Designing an antibody Fv against a DUF6504 family protein

This site on a DUF6504 family protein from Rhodobacterales mixes two kinds of chemistry. Tryptophans and prolines offer nonpolar surface to bury, but glutamates and arginines lie among them, and covering a charge is costly unless something takes the place of its water.

The target sequence is: MPRPLLLWRPEPVTAPDTPRPPRTFRWRGRDWQASAQTGPERIAPEWWLDDPDWRSGPRDYWRVDTDRGERLWLFYAHGGATSSGWFCQGSFA

The starting Fv is: VH: EVQLVESGAEVKKPGSSVKVSCKASGGLFSNSIITWVRQAPGQGLEWVGGFFLMLNSANYAQKFQGRVTITADESTSTAYMELTSLTSEDTAVYYCARYELFAKEKSIPWGQGTLVTVSS VL: DIQLTQSPSSLSASVGDRVTITCQASQDIRDWFNWYQQKPGKAPNLLIYDADKLLTGVPSRFRGSGSGTDFTFTISSLQPEDIATYYCQQFYISPPTFGQGTRLEIK

Predicted structure:
Amino acid sequence: MPRPLLLWRPEPVTAPDTPRPPRTFRWRGRDWQASAQTGPERIAPEWWLDDPDWRSGPRDYWRVDTDRGERLWLFYAHGGATSSGWFCQGSFA
Amino acid sequence: EVQLVESGAEVKKPGSSVKVSCKASGGLFSNSIITWVRQAPGQGLEWVGGFFLMLNSANYAQKFQGRVTITADESTSTAYMELTSLTSEDTAVYYCARYELFAKEKSIPWGQGTLVTVSS
Amino acid sequence: DIQLTQSPSSLSASVGDRVTITCQASQDIRDWFNWYQQKPGKAPNLLIYDADKLLTGVPSRFRGSGSGTDFTFTISSLQPEDIATYYCQQFYISPPTFGQGTRLEIK
Repeated sequence: MPRPLLLWRPEPVTAPDTPRPPRTFRWRGRDWQASAQTGPERIAPEWWLDDPDWRSGPRDYWRVDTDRGERLWLFYAHGGATSSGWFCQGSFA
Repeated sequence: EVQLVESGAEVKKPGSSVKVSCKASGGLFSNSIITWVRQAPGQGLEWVGGFFLMLNSANYAQKFQGRVTITADESTSTAYMELTSLTSEDTAVYYCARYELFAKEKSIPWGQGTLVTVSS
Repeated sequence: DIQLTQSPSSLSASVGDRVTITCQASQDIRDWFNWYQQKPGKAPNLLIYDADKLLTGVPSRFRGSGSGTDFTFTISSLQPEDIATYYCQQFYISPPTFGQGTRLEIK
């Protein structure tokens, strides 16, 4: 798919604070398991600078396929004005 | 294979504007970041800005903020860079480059460059 | 803005020589760092990404190394087609910036 089917404001993902993509993670009150992970895509011009709640510094974007059939757009924020960590910003078909 | 073709060379007067096009063929245009980099004669490379299609978001180097607008048209797979209030210091070759996210093989094709000459 | 300073600014070497170019960043940029080759009259061409990874199709004589602030680009055995200007680039902190270039000539 040329772009995510759904795109939303980044939502926190509970996972270890490391750039390595999690094999398991908690998101939207549920536990998830990754079946496949594609990335990282290193994006550093801060395309999100006009959103003060999400000035997260450089991001590693990942496409993560889950065992439930979801295809999620996750990223690891390297930090900046906000803390580092994992976020989910959308889903793919 | 991905190819980028830019519009032709332009000669402009100080104070005018220029709009350079960059047409992509091949690959998934919608998954792209299109960047613009310029090179003044005999000089190095300078990032002007870019457009992240998946986020529908532009970002510009601070020195160009207020004078540059970068857009993209997905239906024609074409990106544009418009630079206003031109001075002789804007004389340069303007390159576009394309980065496709999550492509099977990493590739950053560049356009052939568009010479913009600003002279009275 | 992050300043990248390349050394040397120009150099001349013979076919078969080992060529080394360095690039120093004004602050830590991890390994979010590329090397480009630009032949006269042509657009830049990516050779090495993420400090040390060769792009598919780039000859194995090219090598990159380093992280943090100090980066090195090496051609193990210079070939005639390697006449070009070489640029380092960081993309860790916006705006992306380039080194001033190193002009390589064959002698």

Numbering runs sequentially along each chain. Antibody residues are marked heavy or light, and all others belong to the target. The structures and binding effects here all come from computation, not measurement. Each round is compared with the reference, the best design so far.

Round 1 combines heavy F52I with light D50W and light F91W, and makes predicted binding much weaker. In the reference, heavy F52 in CDR-H2 lies against I43, W47 and W73, while light D50 forms a salt bridge with R42 and light F91 rests against that arginine. The variant has no reliable placement, so I can only suspect the missing ring and the exchange of charge for bulk.

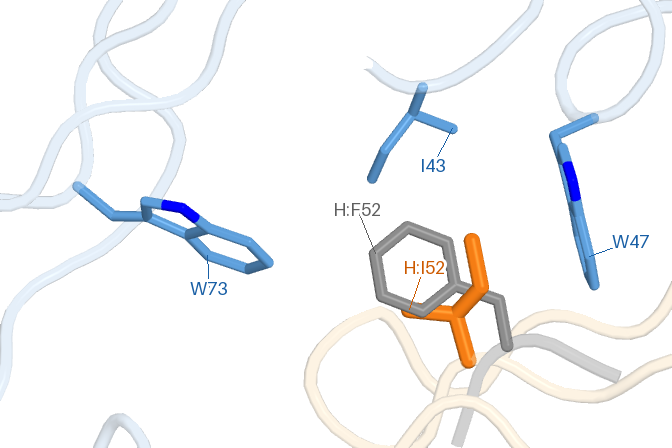
Heavy F52I, with the old side chain gray, the new one orange, and target I43, W47 and W73 blue. In every panel, a dashed line is a polar contact in that particular model; the description keeps to bonds found in a majority of the models.

In round 2, heavy G50S with heavy N59R probably impairs binding. Both sit in CDR-H2 beside target W47. The serine meets that tryptophan where glycine hardly reaches it, and the arginine adds hydrogen bonds to the backbone of E46 and W47. However, heavy I33 and heavy S57 lose their hold on W47, and light W32 leaves H78, which may outweigh the gains.

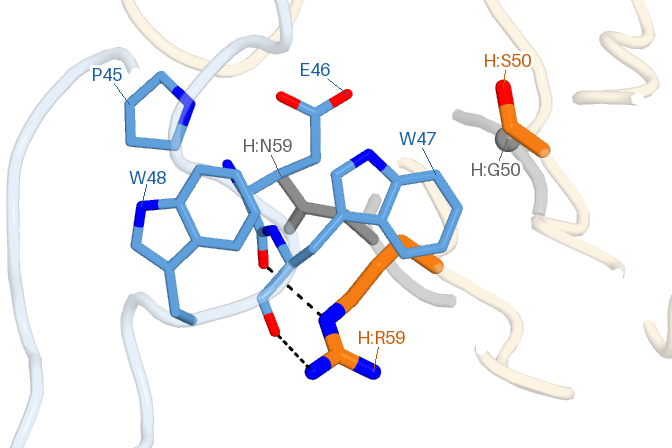
Heavy N59R and heavy G50S beside target P45, E46, W47 and W48.

Round 3 sets heavy I33V and light D31K against the reference, and the predicted advantage goes to the reference by a wide margin. Heavy I33 in CDR-H1 normally touches I43 and W47, and light D31 in CDR-L1 pairs with R42. The variant cannot be placed with confidence, but shortening a nonpolar contact and putting lysine beside arginine are both plausible costs.

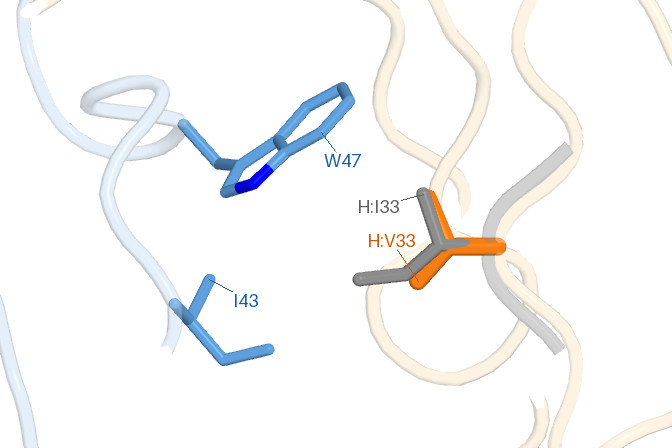
Heavy I33V, overlaid on the reference pose, with target I43 and W47.

For round 4, the calculations indicate that heavy F52L with light W32Y strongly disfavors complex formation. The indole of light W32 spreads across R42, I43, A44, P58 and H78 in the reference. Tyrosine may cover less of that surface, and leucine may suit the aromatic neighbors of heavy F52 less well, though there is no dependable model to check.

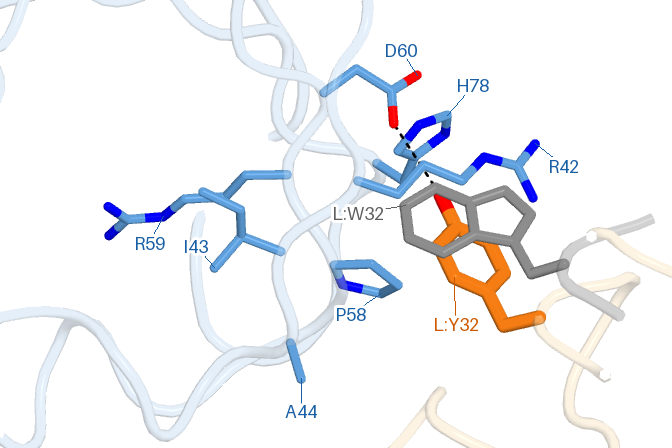
Light W32Y among target R42, I43, A44, P58 and H78.

Carrying heavy I33Y, heavy Y99K and light Y92M in round 5, the Fv is probably a weaker binder than the reference. The lysine in CDR-H3 turns a hydrogen bond with E41 into a salt bridge and reaches the R42 backbone, and the methionine still meets P58. But heavy Y33 gives up I43 and only grazes W47, and heavy S57 loses its backbone hydrogen bond, so looser packing may be the cost.

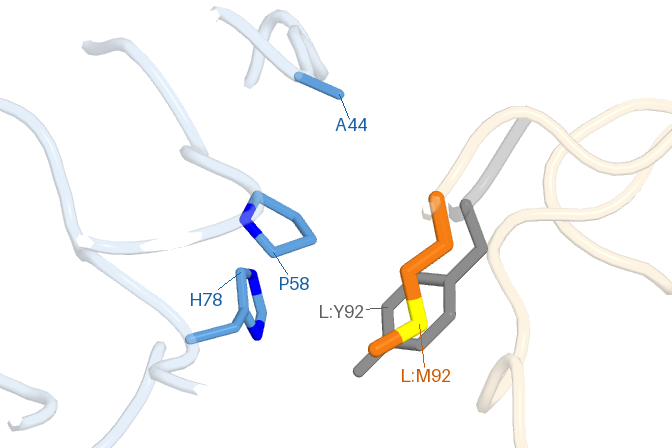
Light Y92M near target A44, P58 and H78.

In round 6, heavy S30R, heavy G50R and heavy F102H make modelled binding weaker. Heavy F102 in CDR-H3 fills a broad patch including Y61, W62, R63 and W73. Histidine keeps the backbone hydrogen bond to E41 but leaves much of that patch as the Fv shifts. Heavy R50 reaches the A44 backbone, while heavy R30 lands near R3, where like charges presumably repel.

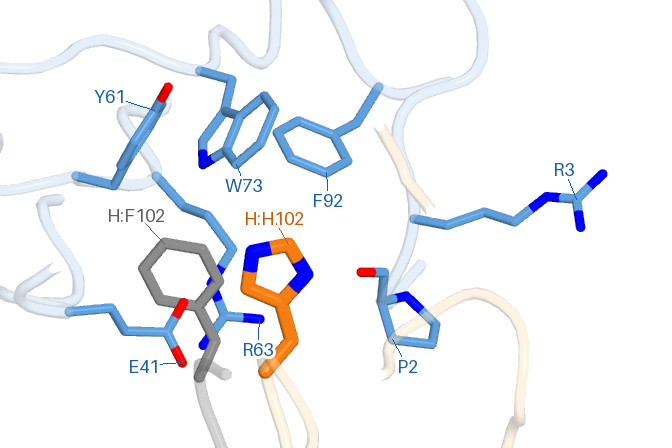
Heavy F102H with target P2, E41, R63, W73 and F92.

Round 7, heavy S30L with light F91W, probably impairs binding. The leucine only brushes R3, and the tryptophan lies on R42 as phenylalanine does. Elsewhere, heavy F52 loses W73, heavy S57 its bond to W47, and light W32 its contact with H78. The added bulk seems to unsettle the interface without finding new partners.

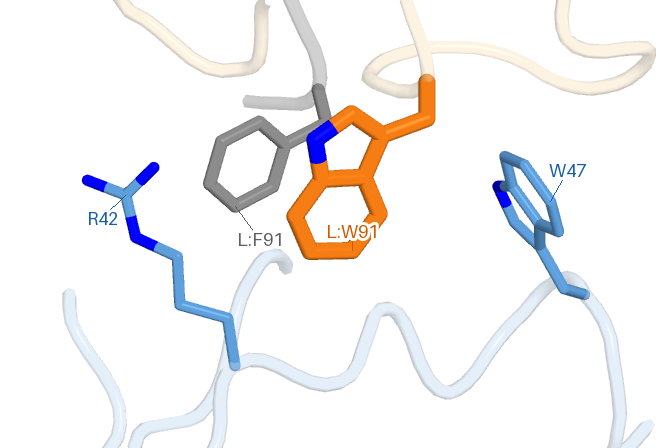
Light F91W beside target R42 and W47.

Round 8 compares heavy I33F plus light Y92L with the reference, and the computed advantage lies with the reference. The leucine in CDR-L3 preserves the P58 contact. Heavy F33 keeps I43 but trades W47 for W48, and heavy F52 and heavy L55 come away from W73. Together with round 5, this suggests that a ring fits poorly at heavy 33, although neither round tests it alone.

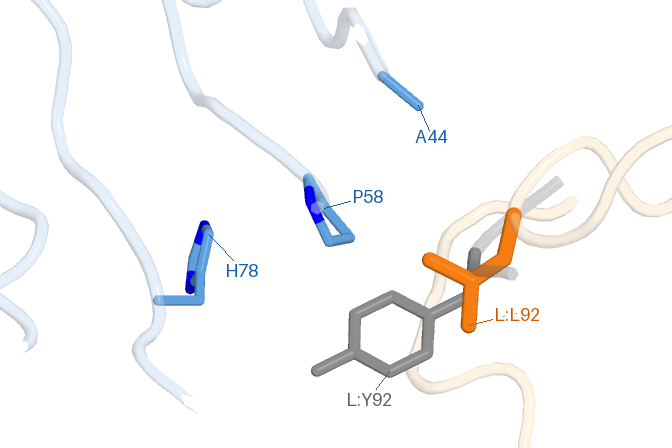
Light Y92L near target A44, P58 and H78.

In round 9, the calculations indicate that heavy F51L, heavy S57V and light S94K disfavor complex formation. Valine touches W48 but lacks the serine's hydrogen bond to the W47 backbone, and the lysine settles against W47. The Fv shifts, taking heavy I33 and heavy F52 from W47 to W48, and a new hydrogen bond from heavy N59 apparently does not compensate. Heavy 51 stays peripheral.

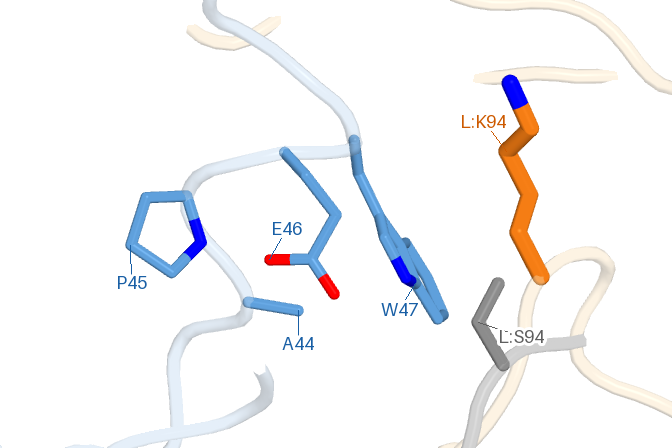
Light S94K with target A44, P45, E46 and W47.

Carrying heavy S30R, heavy N31H and heavy F51L in round 10, the Fv is probably a stronger binder than the reference. Neither new CDR-H1 residue holds a steady contact, so the hydrogen bond from heavy N31 to the R3 backbone goes, and heavy L51 only skims W47. Heavy F102 gains L5 and F92, while CDR-H2 sheds some contact with W73 and F92. The contacts do not clearly explain the gain, which may be indirect. All three replacements enter the reference.

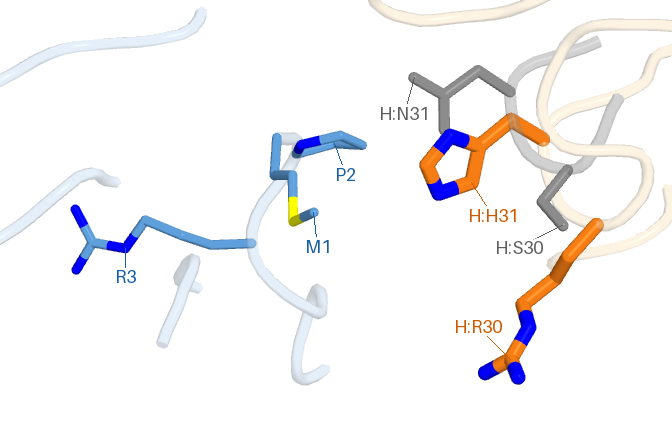
Heavy N31H and heavy S30R with target M1, P2 and R3.

In round 11, light Y92F and light P96R make predicted binding stronger. Phenylalanine keeps the P58 contact without the hydroxyl. At light 96, also in CDR-L3, a proline that scarcely reaches E46 becomes an arginine that forms a salt bridge with it. That charge pair is the likeliest explanation, though the replacements are not separated. Both are carried forward.

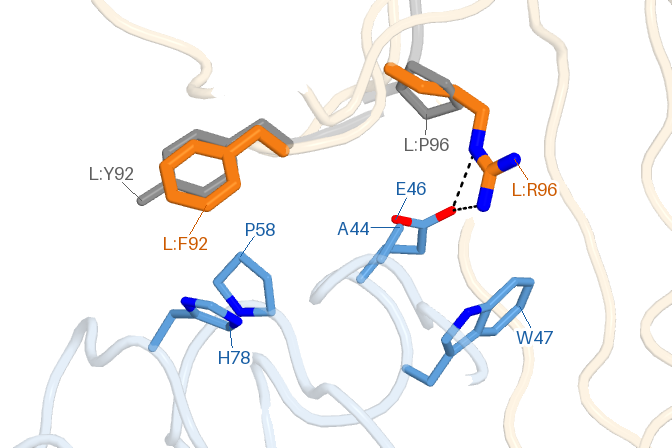
Light Y92F and light P96R with target E46, W47, P58 and H78.

Round 12 brings heavy L101W, heavy F102Y and light F92L, which probably impair binding severely. In the reference, heavy F102 nestles among L5, R63, W73 and F92, with heavy L101 loosely beside E41, I43 and W73. Enlarging both could crowd CDR-H3, and the leucine removes a ring from P58, but no trustworthy bound structure emerges to confirm this.

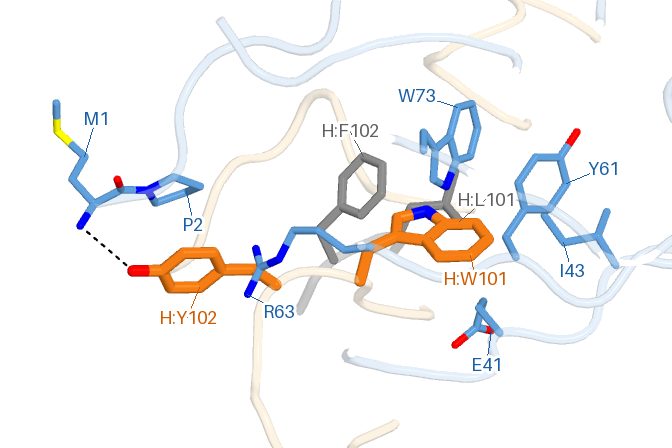
Heavy F102Y and heavy L101W with target E41, I43, Y61, R63 and W73.

Round 13 puts heavy G50Y, heavy L51P and light F91N against the reference, which has a large predicted advantage. The asparagine removes a ring that lies on R42 and A44. The heavy positions hardly touch the target, but a bulky residue followed by proline could distort the base of CDR-H2. The variant's placement is uncertain, so this remains conjecture.

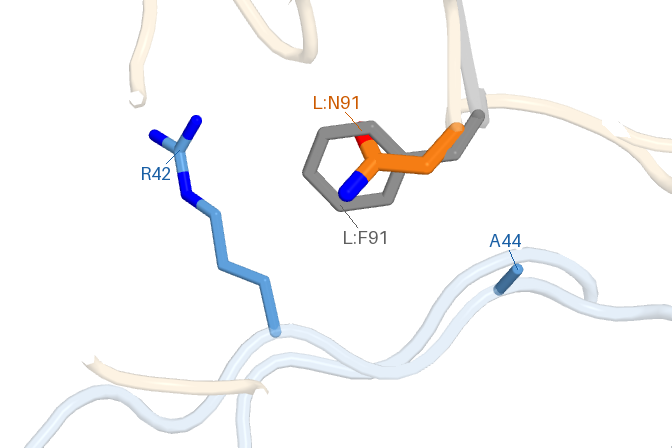
Light F91N, overlaid on the reference pose, with target R42 and A44.

For round 14, the calculations indicate that heavy H31W, light S94W and light R96N strongly disfavor complex formation. The tryptophans find nonpolar partners, heavy W31 reaching P2 and light W94 adding L49 to its contact with E46. Neutral asparagine, however, gives up the E46 salt bridge, and heavy F102 loses L5. Extra packing appears a poor substitute for the charge pair.

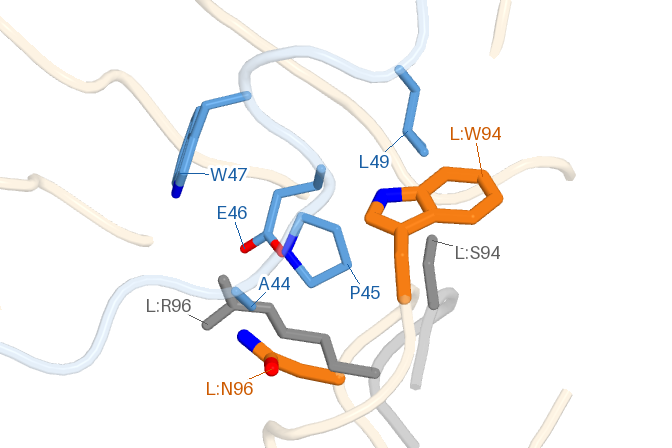
Light S94W and light R96N with target P45, E46, W47 and L49.

Carrying heavy S57H and light F92Y in round 15, the Fv is probably a much weaker binder than the reference. Histidine keeps the serine's packing and backbone hydrogen bond at W47, and tyrosine still meets P58, so local contacts explain little. Farther off, CDR-H1 gains P4 and L5, while heavy I33 loses I43, heavy M54 loses W73 and heavy N59 stops packing against E46, perhaps trading central contacts for peripheral ones.

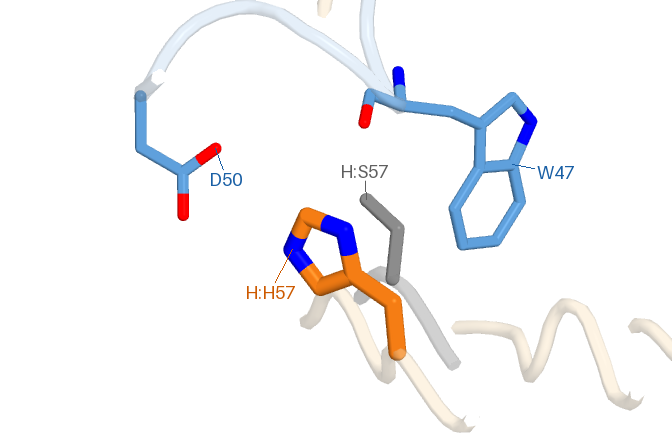
Heavy S57H beside target W47 and D50.

In round 16, heavy L28S, heavy H31D and light R96P make computed binding much weaker. The serine drops a marginal contact with P2, and the aspartate only grazes R3. Restoring proline removes the salt bridge to E46. As in round 14, that points to the arginine, though both rounds also change heavy 31.

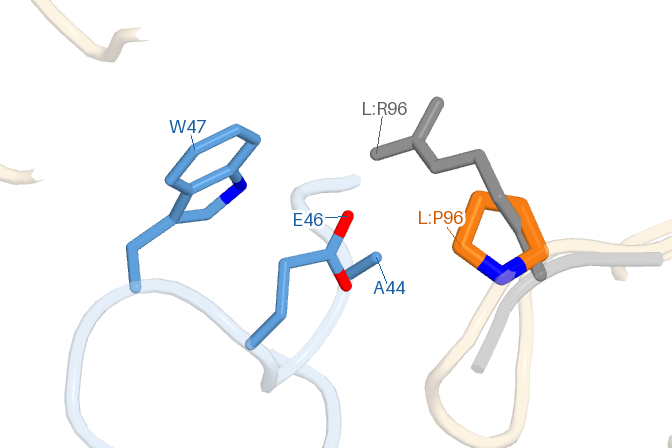
Light R96P with target A44, E46 and W47.

The best design overall is the one from round 11, with heavy S30R, N31H and F51L and light Y92F and P96R. It is predicted to bind far better than the start, and its interface is modelled with confidence.

Its sequence is: VH: EVQLVESGAEVKKPGSSVKVSCKASGGLFRHSIITWVRQAPGQGLEWVGGLFLMLNSANYAQKFQGRVTITADESTSTAYMELTSLTSEDTAVYYCARYELFAKEKSIPWGQGTLVTVSS VL: DIQLTQSPSSLSASVGDRVTITCQASQDIRDWFNWYQQKPGKAPNLLIYDADKLLTGVPSRFRGSGSGTDFTFTISSLQPEDIATYYCQQFFISPRTFGQGTRLEIK

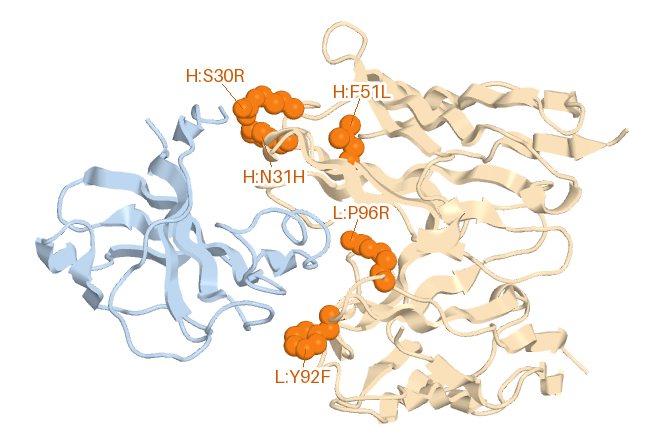
The final complex, with the target pale blue, the Fv pale orange, and side chains that differ from the start as orange spheres.

The predictions favor a binder that matches the target's charges and fits closely around its nonpolar surface. That means acids at light 31 and light 50 for R42, arginine at light 96 for E46, and hydrogen bonds to E41 from heavy Y99 and the backbone of heavy F102. Aromatic light W32, light F91 and light F92 cover R42 through A44 and P58. Aliphatic heavy I33 and aromatic heavy F52 meet I43 and W47, small polar heavy S57 bonds to the W47 backbone, and the ring of heavy F102 sits among L5, R63, W73 and F92.

They disfavor variants that remove or reverse those charges, shrink heavy F52, resize heavy I33, or add bulk at heavy 50, light 91 or heavy 101 and 102. Because the replacements always come in groups, each of these preferences is an inference. Across the rounds, new contacts seldom improve predicted binding when they displace the established ones around I43 and W47.